Designing a minibinder for pyridoxamine 5'-phosphate oxidase

The target is pyridoxamine 5'-phosphate oxidase from Alphaproteobacteria, an enzyme of vitamin B6 metabolism.

Target sequence, possibly a single domain: MKNPFKKFDNWFAYAKKKCAEDHTAFALATIDSKSQPHCRVVLLKKITKDGFVFFTNLNSNKGKHFLKNNKLAMCFYWHSIDRQIRIIGKGTLIKRKQSDKYFSTRLRGSQIGAWASDQSTNLKSRDQLVKKVDFYKKKYEGKKVPRPDYWQGIKIIPDEFEFWRQGKFRLHNRKLFYLESNSWKLKKLSP

Starting binder, 63 residues: NSEEDLEFIFLLLRKAAQNLRDAKRDKKGAEDYIDRAEILLRFARRQARQFLRSQRDNDDRRR

This is the structural model for those sequences.
């Protein structure tokens, strides 16, 4: 089978059942304006037919990197089941209504936190965060909390997948899927 | 700093304009391009308001 999305779905479902850690967590790699890579953990929120969605504050470093350079990489490492998936591709903003829909499902505290923790500014103290939380709690008391304009979903559209599994005698299984002329090709890699 | 903040606002505006040009070129994807342009424009407006607030805060400190 040369459909890496189906293989991803099978491995993701297996990880959901078996891995000890949060199976939705992945390392997201971004590139800054000086071509320096950066990496941090984010959570996968949705799998679509053509991509993988996470949400972020566009004022954060990862958001600013993406807006300048949409090349992204993902690494799911499920150490407890000895599996890894690496993905490279390009990000695109999802529709506002899709971001609104997801935001509306978040716990109210998380919605308020999205307003209070505007990552475009350094918080100088814990007291500043608490005051911002209290301000937005009062501002939206008795009301639906709207999504901030800077809180957006990004869909990563892959052009390569690498499936890695620990093998006998450290001869790990590595299968690379890559997109060539709109068709997925498969290559087995040396360990 | 103020120069970096302004450059980021201009980046957002350029990206929005590119999406509008792409909407003209690609009729099938036009609604998606327009929606992305609106995201970028709303974000740029917020950044501009923050920039203006930071300029007033600096002026107040100099009094």
């Amino acid at each position: 089978m040369k459909n890496p999305f189906k293989k991803f779905d099978n491995w993701f479902a297996y990880a959901k059942k078996k891995c000890a850690e949060d199976h939705t967590a992945f390392a997201l790699a971004t590139i800054d304006s000086k071509s320096q890579p950066h990496c941090r953990v984010v959570l996968l929120k949705k799998i679509t037919k053509d991509g993988f969605v996470f949400f972020t504050n566009l004022n954060s470093n990862k958001g600013k990197h993406f807006l300048k350079n949409n090349k992204l990489a993902m690494c799911f490492y499920w150490h407890s089941i000895d599996r890894q998936i690496r993905i490279i591709g390009k990000g695109t903003l999802i529709k506002r209504k899709q971001s609104d829909k997801y935001f509306s499902t978040r716990l109210r505290g998380s919605q308020i936190g999205a307003w209070a923790s505007d990552q475009s500014t350094n918080l100088k103290s814990r007291d500043q965060l608490v005051k911002k939380v209290d301000f937005y709690k009062k501002k939206y008391e008795g009301k639906k909390v709207p999504r901030p304009d800077y809180w957006q979903g990004i869909k990563i559209i892959p052009d390569e997948f690498e499936f890695w599994r620990q093998g006998k005698f450290r001869l790990h299984n590595r299968k690379l899927f890559y997109l060539e002329s709109n068709s997925w090709k498969l290559k087995k890699l040396s360990p | 700093n103020s120069e970096e903040d302004l450059e980021f606002i201009f980046l957002l505006l350029r990206k929005a304009a590119q999406n509008l040009r792409d909407a003209k070129r690609d009729k099938k994807g036009a609604e998606d391009y327009i929606d992305r342009a609106e995201i970028l424009l709303r974000f740029a407006r917020r950044q501009a308001r923050q920039f203006l607030r930071s300029q007033r805060d600096n002026d107040d400190r100099r009094r």

The target site spans helices (including K64, L67, K68 and R96), strands (T92, L93 and Q152) and loops (including L58, N59, K95 and Y150). None of these binders has been made or tested, so all structures and outcomes are computed. Each round mutates the baseline, the best binder so far.

Round 1. The starting binder has no reliably modelled position on the target, and so no dependable contacts. What do L11E in helix 1 and I39L and F43N in helix 2 do?

Prediction: The variant ranks worse and is dropped. It cannot be placed reliably either, so contacts offer no explanation.

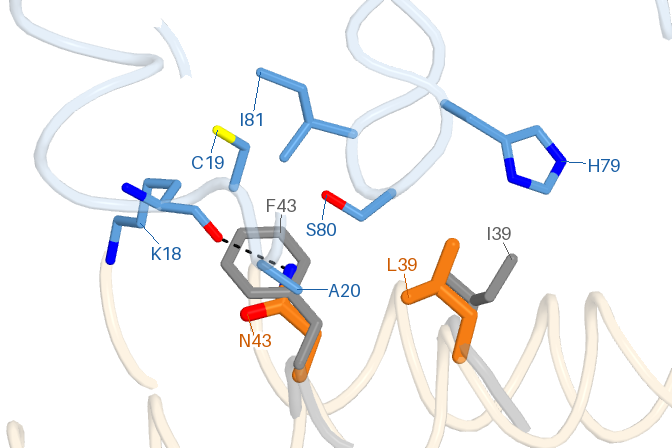
F43N and I39L, with old side chains gray, new ones orange, and target residues, including K18, H79 and I81, blue. These views use one predicted model apiece and draw its polar contacts as dashes; the text counts only contacts that most of the models share.

Round 2. What happens with F8W, which enlarges a helix 1 aromatic residue with no established contacts?

Prediction: The calculation favors it, and it joins the baseline. The binder now has a defined position, with W8 hydrogen bonding to target N59 and lying against K64, L67 and K68. Tryptophan's broader ring and its NH donor, which phenylalanine lacks, probably provide an anchor.

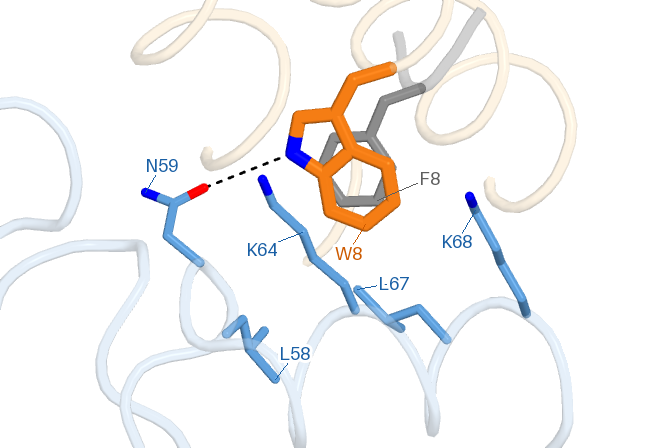
F8W with target L58, N59, K64, L67 and K68.

Round 3. Binder L11 rests against target K68, and binder E38 forms a salt bridge with target R96. How do L11R and E38R fare?

Prediction: They score far below the baseline, and the binder's placement becomes uncertain. Each puts a positive charge beside a positive target residue, so repulsion at either position is plausible.

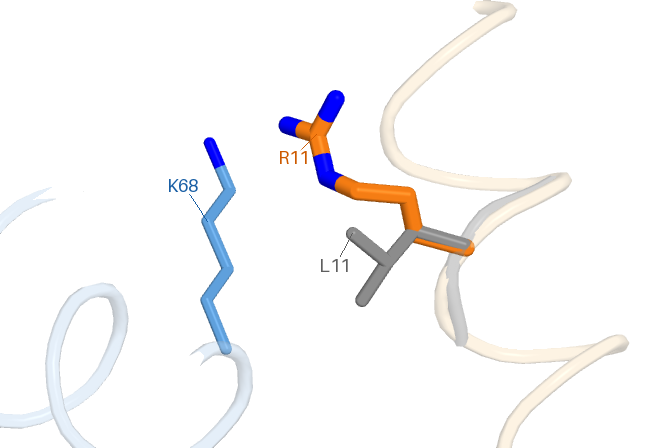
L11R with target K68.

Round 4. Binder I39 nestles against target L93, R96 and Q152. What does I39L do alone?

Prediction: It is expected to impair binding, and no clear arrangement emerges. Leucine is the same size but branches farther from the backbone, which suggests that this spot is sensitive to shape.

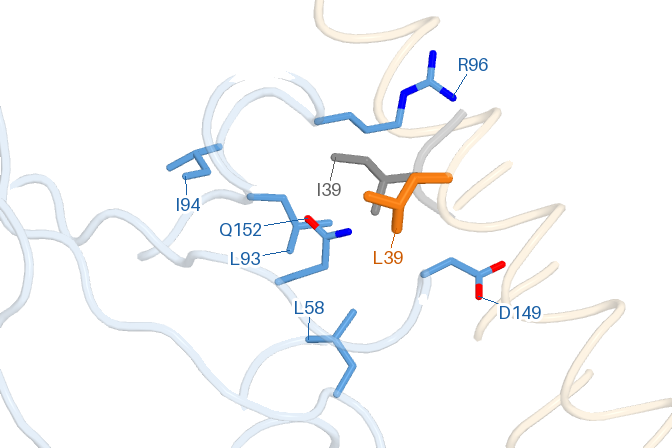
I39L with target L93, R96 and Q152.

Round 5. Binder F43 touches target L58, N59, L67 and Y150. What follows from F43L?

Prediction: The design ranks far better, and L43 is carried forward. Leucine keeps the contacts with target L58 and Y150, while binder L40 now reaches target L67. A smaller hydrophobic side chain may let helix 2 sit more snugly.

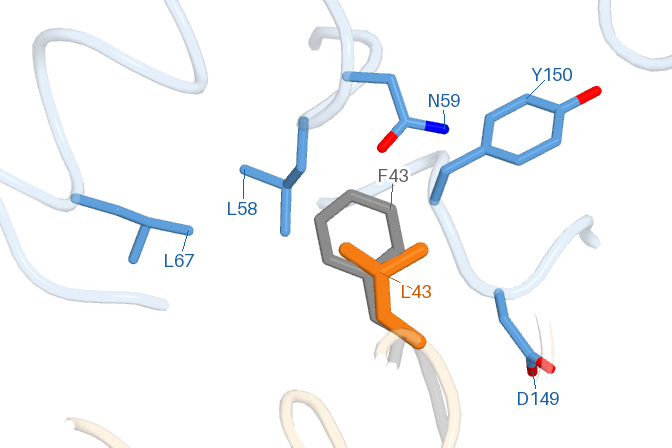
F43L with target L58, N59, L67 and Y150.

Round 6. Binder K15, in helix 1, hydrogen bonds to the backbone of target L67, and binder R46, in helix 2, leans on target Y150. What about K15V with R46A?

Prediction: The pair is disfavored by the calculation. V15 only grazes target L67, and A46 hardly reaches target D149. Losing the hydrogen bond, the packing or both is the likely cost.

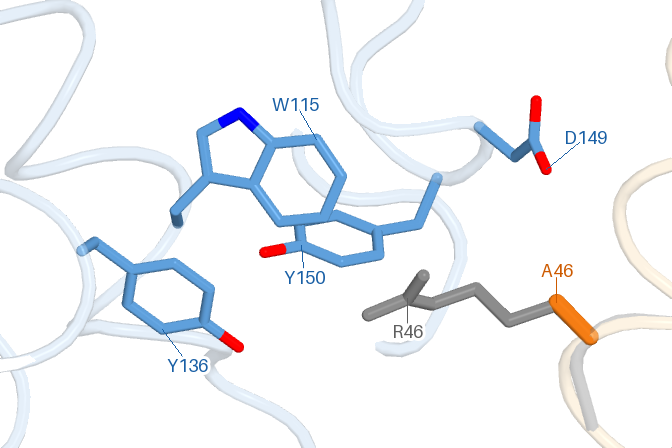
R46A with target W115, D149 and Y150.

Round 7. How does R46Y alone change things, given that arginine's contact with target Y150?

Prediction: By the model, this variant is far less likely to bind. The binder sits differently, with Y46 against target F66, L67 and L93. The result may therefore reflect the whole rearrangement more than the local fit.

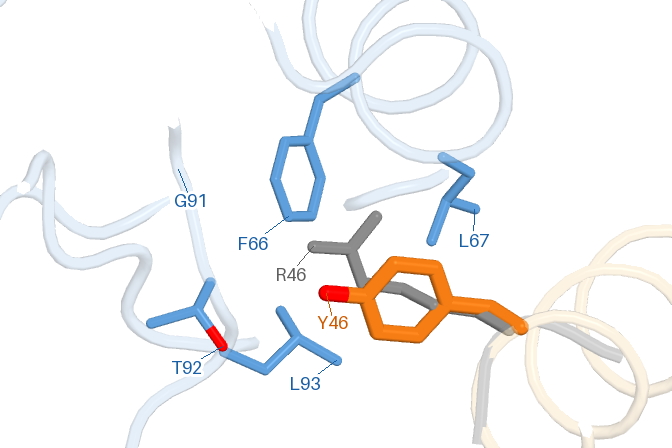
R46Y with target F66, L67 and L93.

Round 8. Binder D35, in helix 2, touches target K95 and R96, making both a salt bridge and a backbone hydrogen bond with the latter. What is the effect of D35L?

Prediction: It ranks far worse, and the model finds no convincing placement. Leucine's side chain can make neither polar interaction, which probably accounts for the drop.

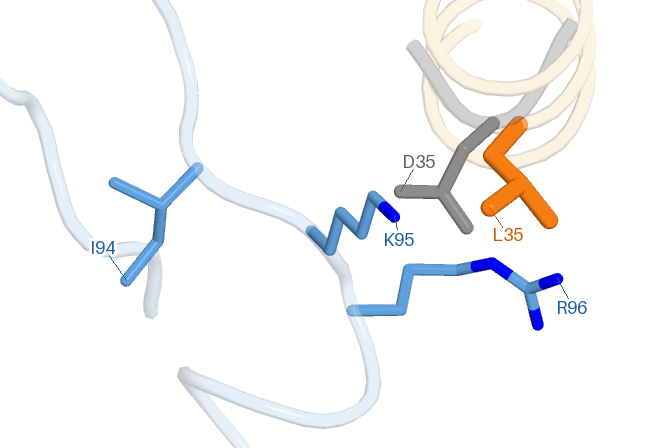
D35L with target I94, K95 and R96.

Round 9. Binder L43 contacts target L58 and Y150, and binder Q47, a helical turn along, hydrogen bonds to target N59. What do L43Q and Q47G do?

Prediction: Together they are predicted to impair binding severely, leaving the interface undefined. Glutamine brings polarity to a hydrophobic contact, while glycine removes a hydrogen-bonding group and can loosen a helix. Either could be responsible.

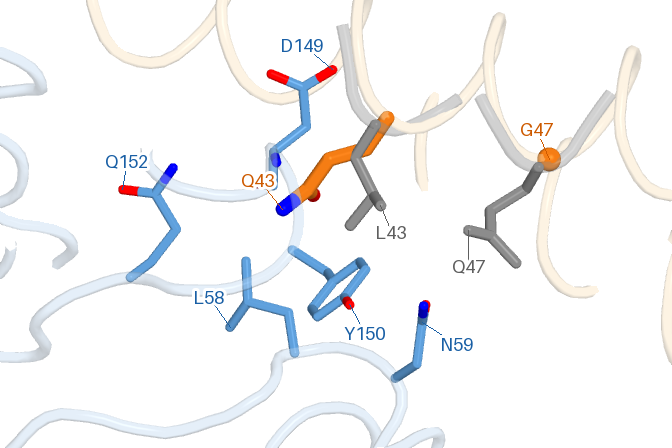
L43Q and Q47G with target L58, N59 and Y150.

Round 10. With binder L11 against target K68 and binder Q47 bonded to target N59, how do L11F and Q47N compare?

Prediction: They score above the baseline, and both are kept. F11 covers target L67 as well as K68, and N47 retains the bond to target N59. Binder W8 regains contact with target K68, while binder R36 loses contact with target L93. Wider aromatic packing or a better-fitting amide could help, but this round cannot separate them.

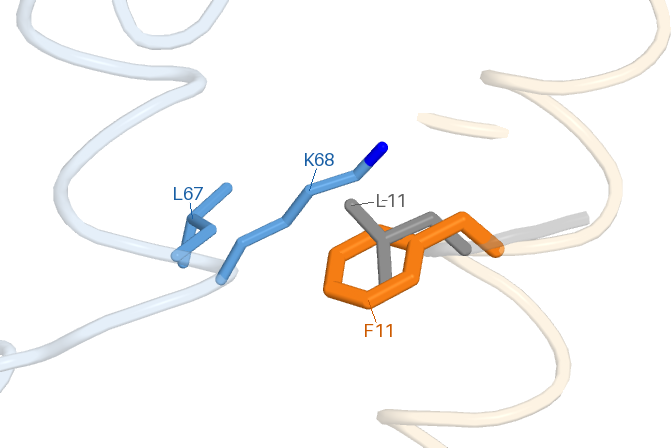
L11F with target L67 and K68.

Round 11. In helix 2, binder G29 has no consistent target partner, and R36 hydrogen bonds to target T92. What comes of G29S and R36Q?

Prediction: The ranking is about the same, so the baseline stays. S29 also lacks a steady partner, and Q36 preserves the hydrogen bond, which may explain the tie.

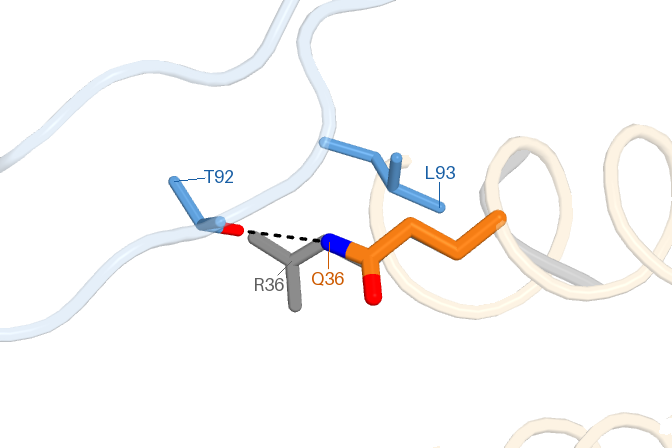
R36Q, made alongside G29S, with target T92 and L93.

Round 12. What if R36Q alone replaces the arginine bonded to target T92?

Prediction: It scores roughly level with the baseline and is not kept. Q36 bonds to target T92 and touches L93, while binder D35 loses its packing against target R96. A positive charge at position 36 appears dispensable.

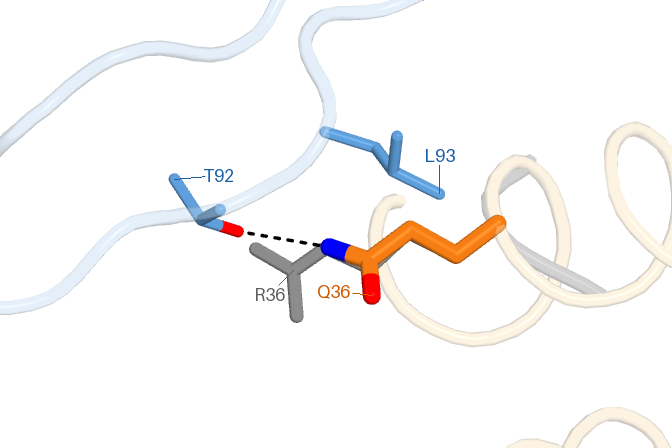
R36Q with target T92 and L93.

Round 13. Binder D35 engages target K95 and R96, and binder R36 bonds to target T92. Binder R46 now lies against target W115 and Y150 and forms a salt bridge with D118. How do D35E, R36Q and R46Y fare together?

Prediction: The trio is predicted to improve binding and becomes the baseline. E35 still touches target K95 and keeps both polar links to R96. Q36 only brushes target T92 and L93, and Y46 rests on target Y150. Binder D32 loses a salt bridge to target K95, and binder Q50 a hydrogen bond to target D118. These contacts do not explain the gain, and no single mutation can be credited. Given round 7, the effect of R46Y seems to depend on the surrounding sequence.

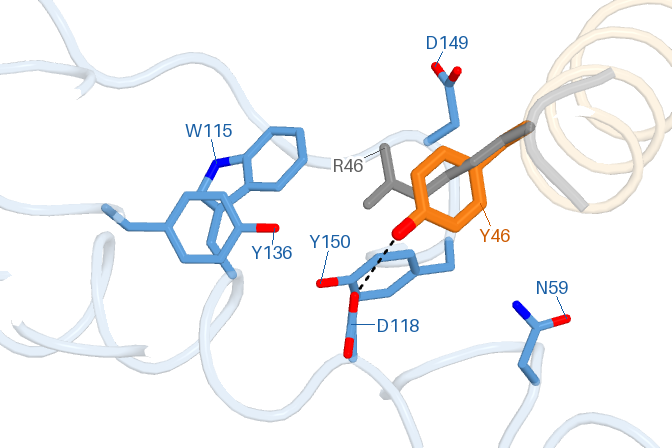
R46Y with target W115, D118 and Y150.

Round 14. Binder L12, in helix 1, skims target L67, binder E38 pairs with target R96, and binder I39 meets target L93, R96 and Q152. What do L12K, E38L and I39M bring?

Prediction: The calculation strongly disfavors them and yields no trustworthy complex. Losing the salt bridge and isoleucine's shape would fit rounds 3 and 4, though L12K may also contribute.

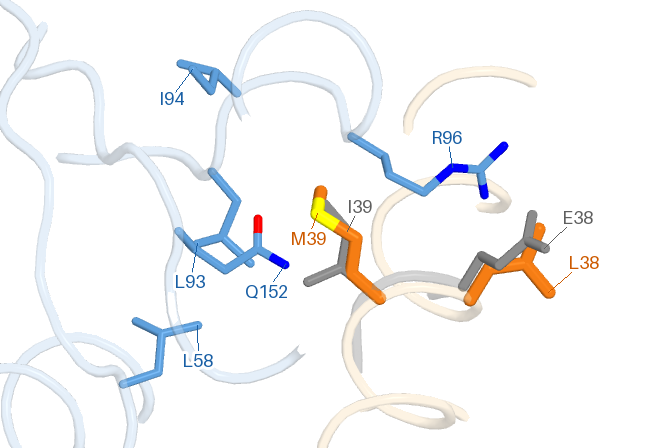
I39M and E38L with target L93, R96 and Q152.

Round 15. Binder N47 hydrogen bonds to target N59. What happens when N47Q restores the original residue?

Prediction: The variant scores far below the baseline. Q47 still makes the bond, but binder L40 loses contact with target L67. In this background, the longer amide may nudge helix 2 out of its close fit.

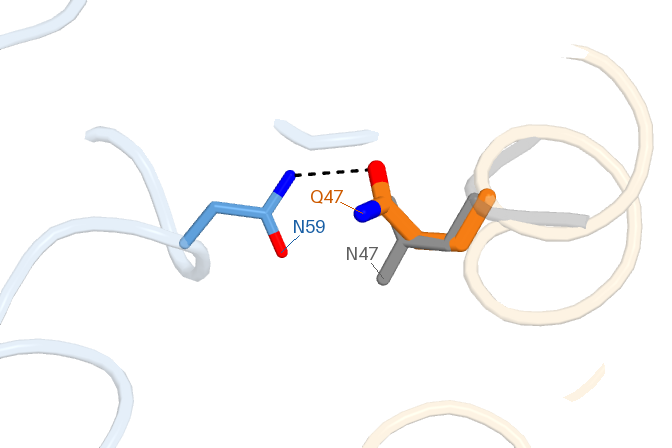
N47Q with target N59.

Round 16. Binder Q36 lightly contacts target T92 and L93, and binder Y46 sits on target Y150. Where do Q36M and Y46F rank?

Prediction: They rank worse, although M36 lies against target L93 and F46 still meets target Y150. Both mutations remove a polar group, but the contacts show no clear cause.

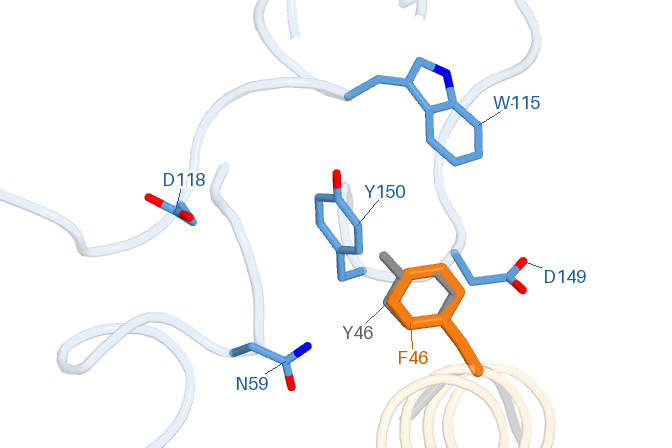
Y46F with target W115, D118 and Y150.

Round 17. Binder K15 touches target L67 and bonds to its backbone, while binder L43 contacts target L58 and Y150. What results from K15Y and L43K?

Prediction: Binding is far less likely, by the model, and the binder has no settled position. A charge in the hydrophobic contact at 43 is a plausible cause, as is losing the hydrogen bond at 15.

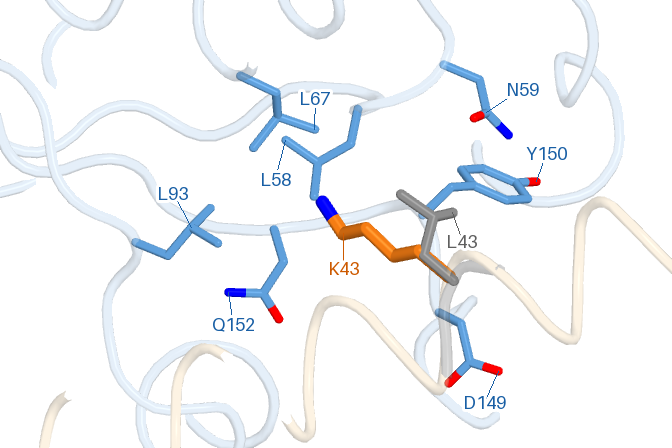
L43K with target L58, L67 and Y150.

The best design overall is the baseline from round 13, which ranks far better than the start and has a confidently predicted interface. It carries F8W, L11F, D35E, R36Q, F43L, R46Y and Q47N.

Final binder: NSEEDLEWIFFLLRKAAQNLRDAKRDKKGAEDYIEQAEILLRLARYNARQFLRSQRDNDDRRR

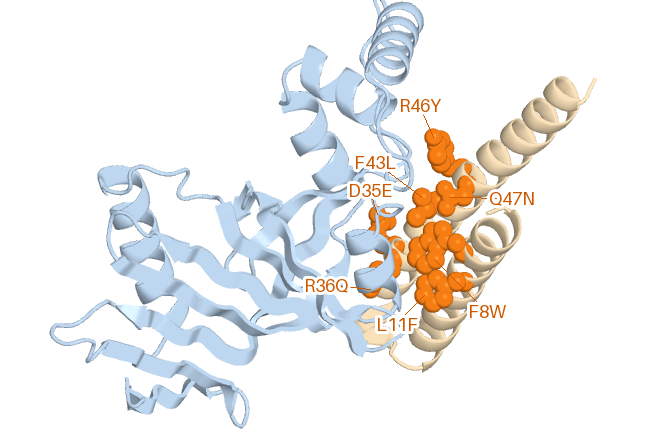
The final complex, with the target pale blue, the binder pale orange, and side chains that differ from the start as orange spheres.

On binder helix 1, the predictions favor tryptophan at 8, which bonds to target N59 and covers K64, L67 and K68. Phenylalanine at 11 and lysine at 15 engage the same patch, though neither position is varied alone.

On helix 2, they favor acidic side chains at 35 and 38 facing target R96, isoleucine at 39, leucine at 43 against target L58 and Y150, and asparagine at 47 beside target N59. Binder L40 adds packing against target L67. Position 36 accepts arginine or glutamine, while tyrosine at 46 is favored only in company with other mutations.

The calculations argue against removing those acids, adding positive charge beside target K68 or R96, and placing polar or charged residues at 43, though much of that evidence comes from combined mutations. Even close substitutes, leucine at 39 and glutamine at 47, are disfavored, so this target appears to select for side-chain shape and length as well as chemistry.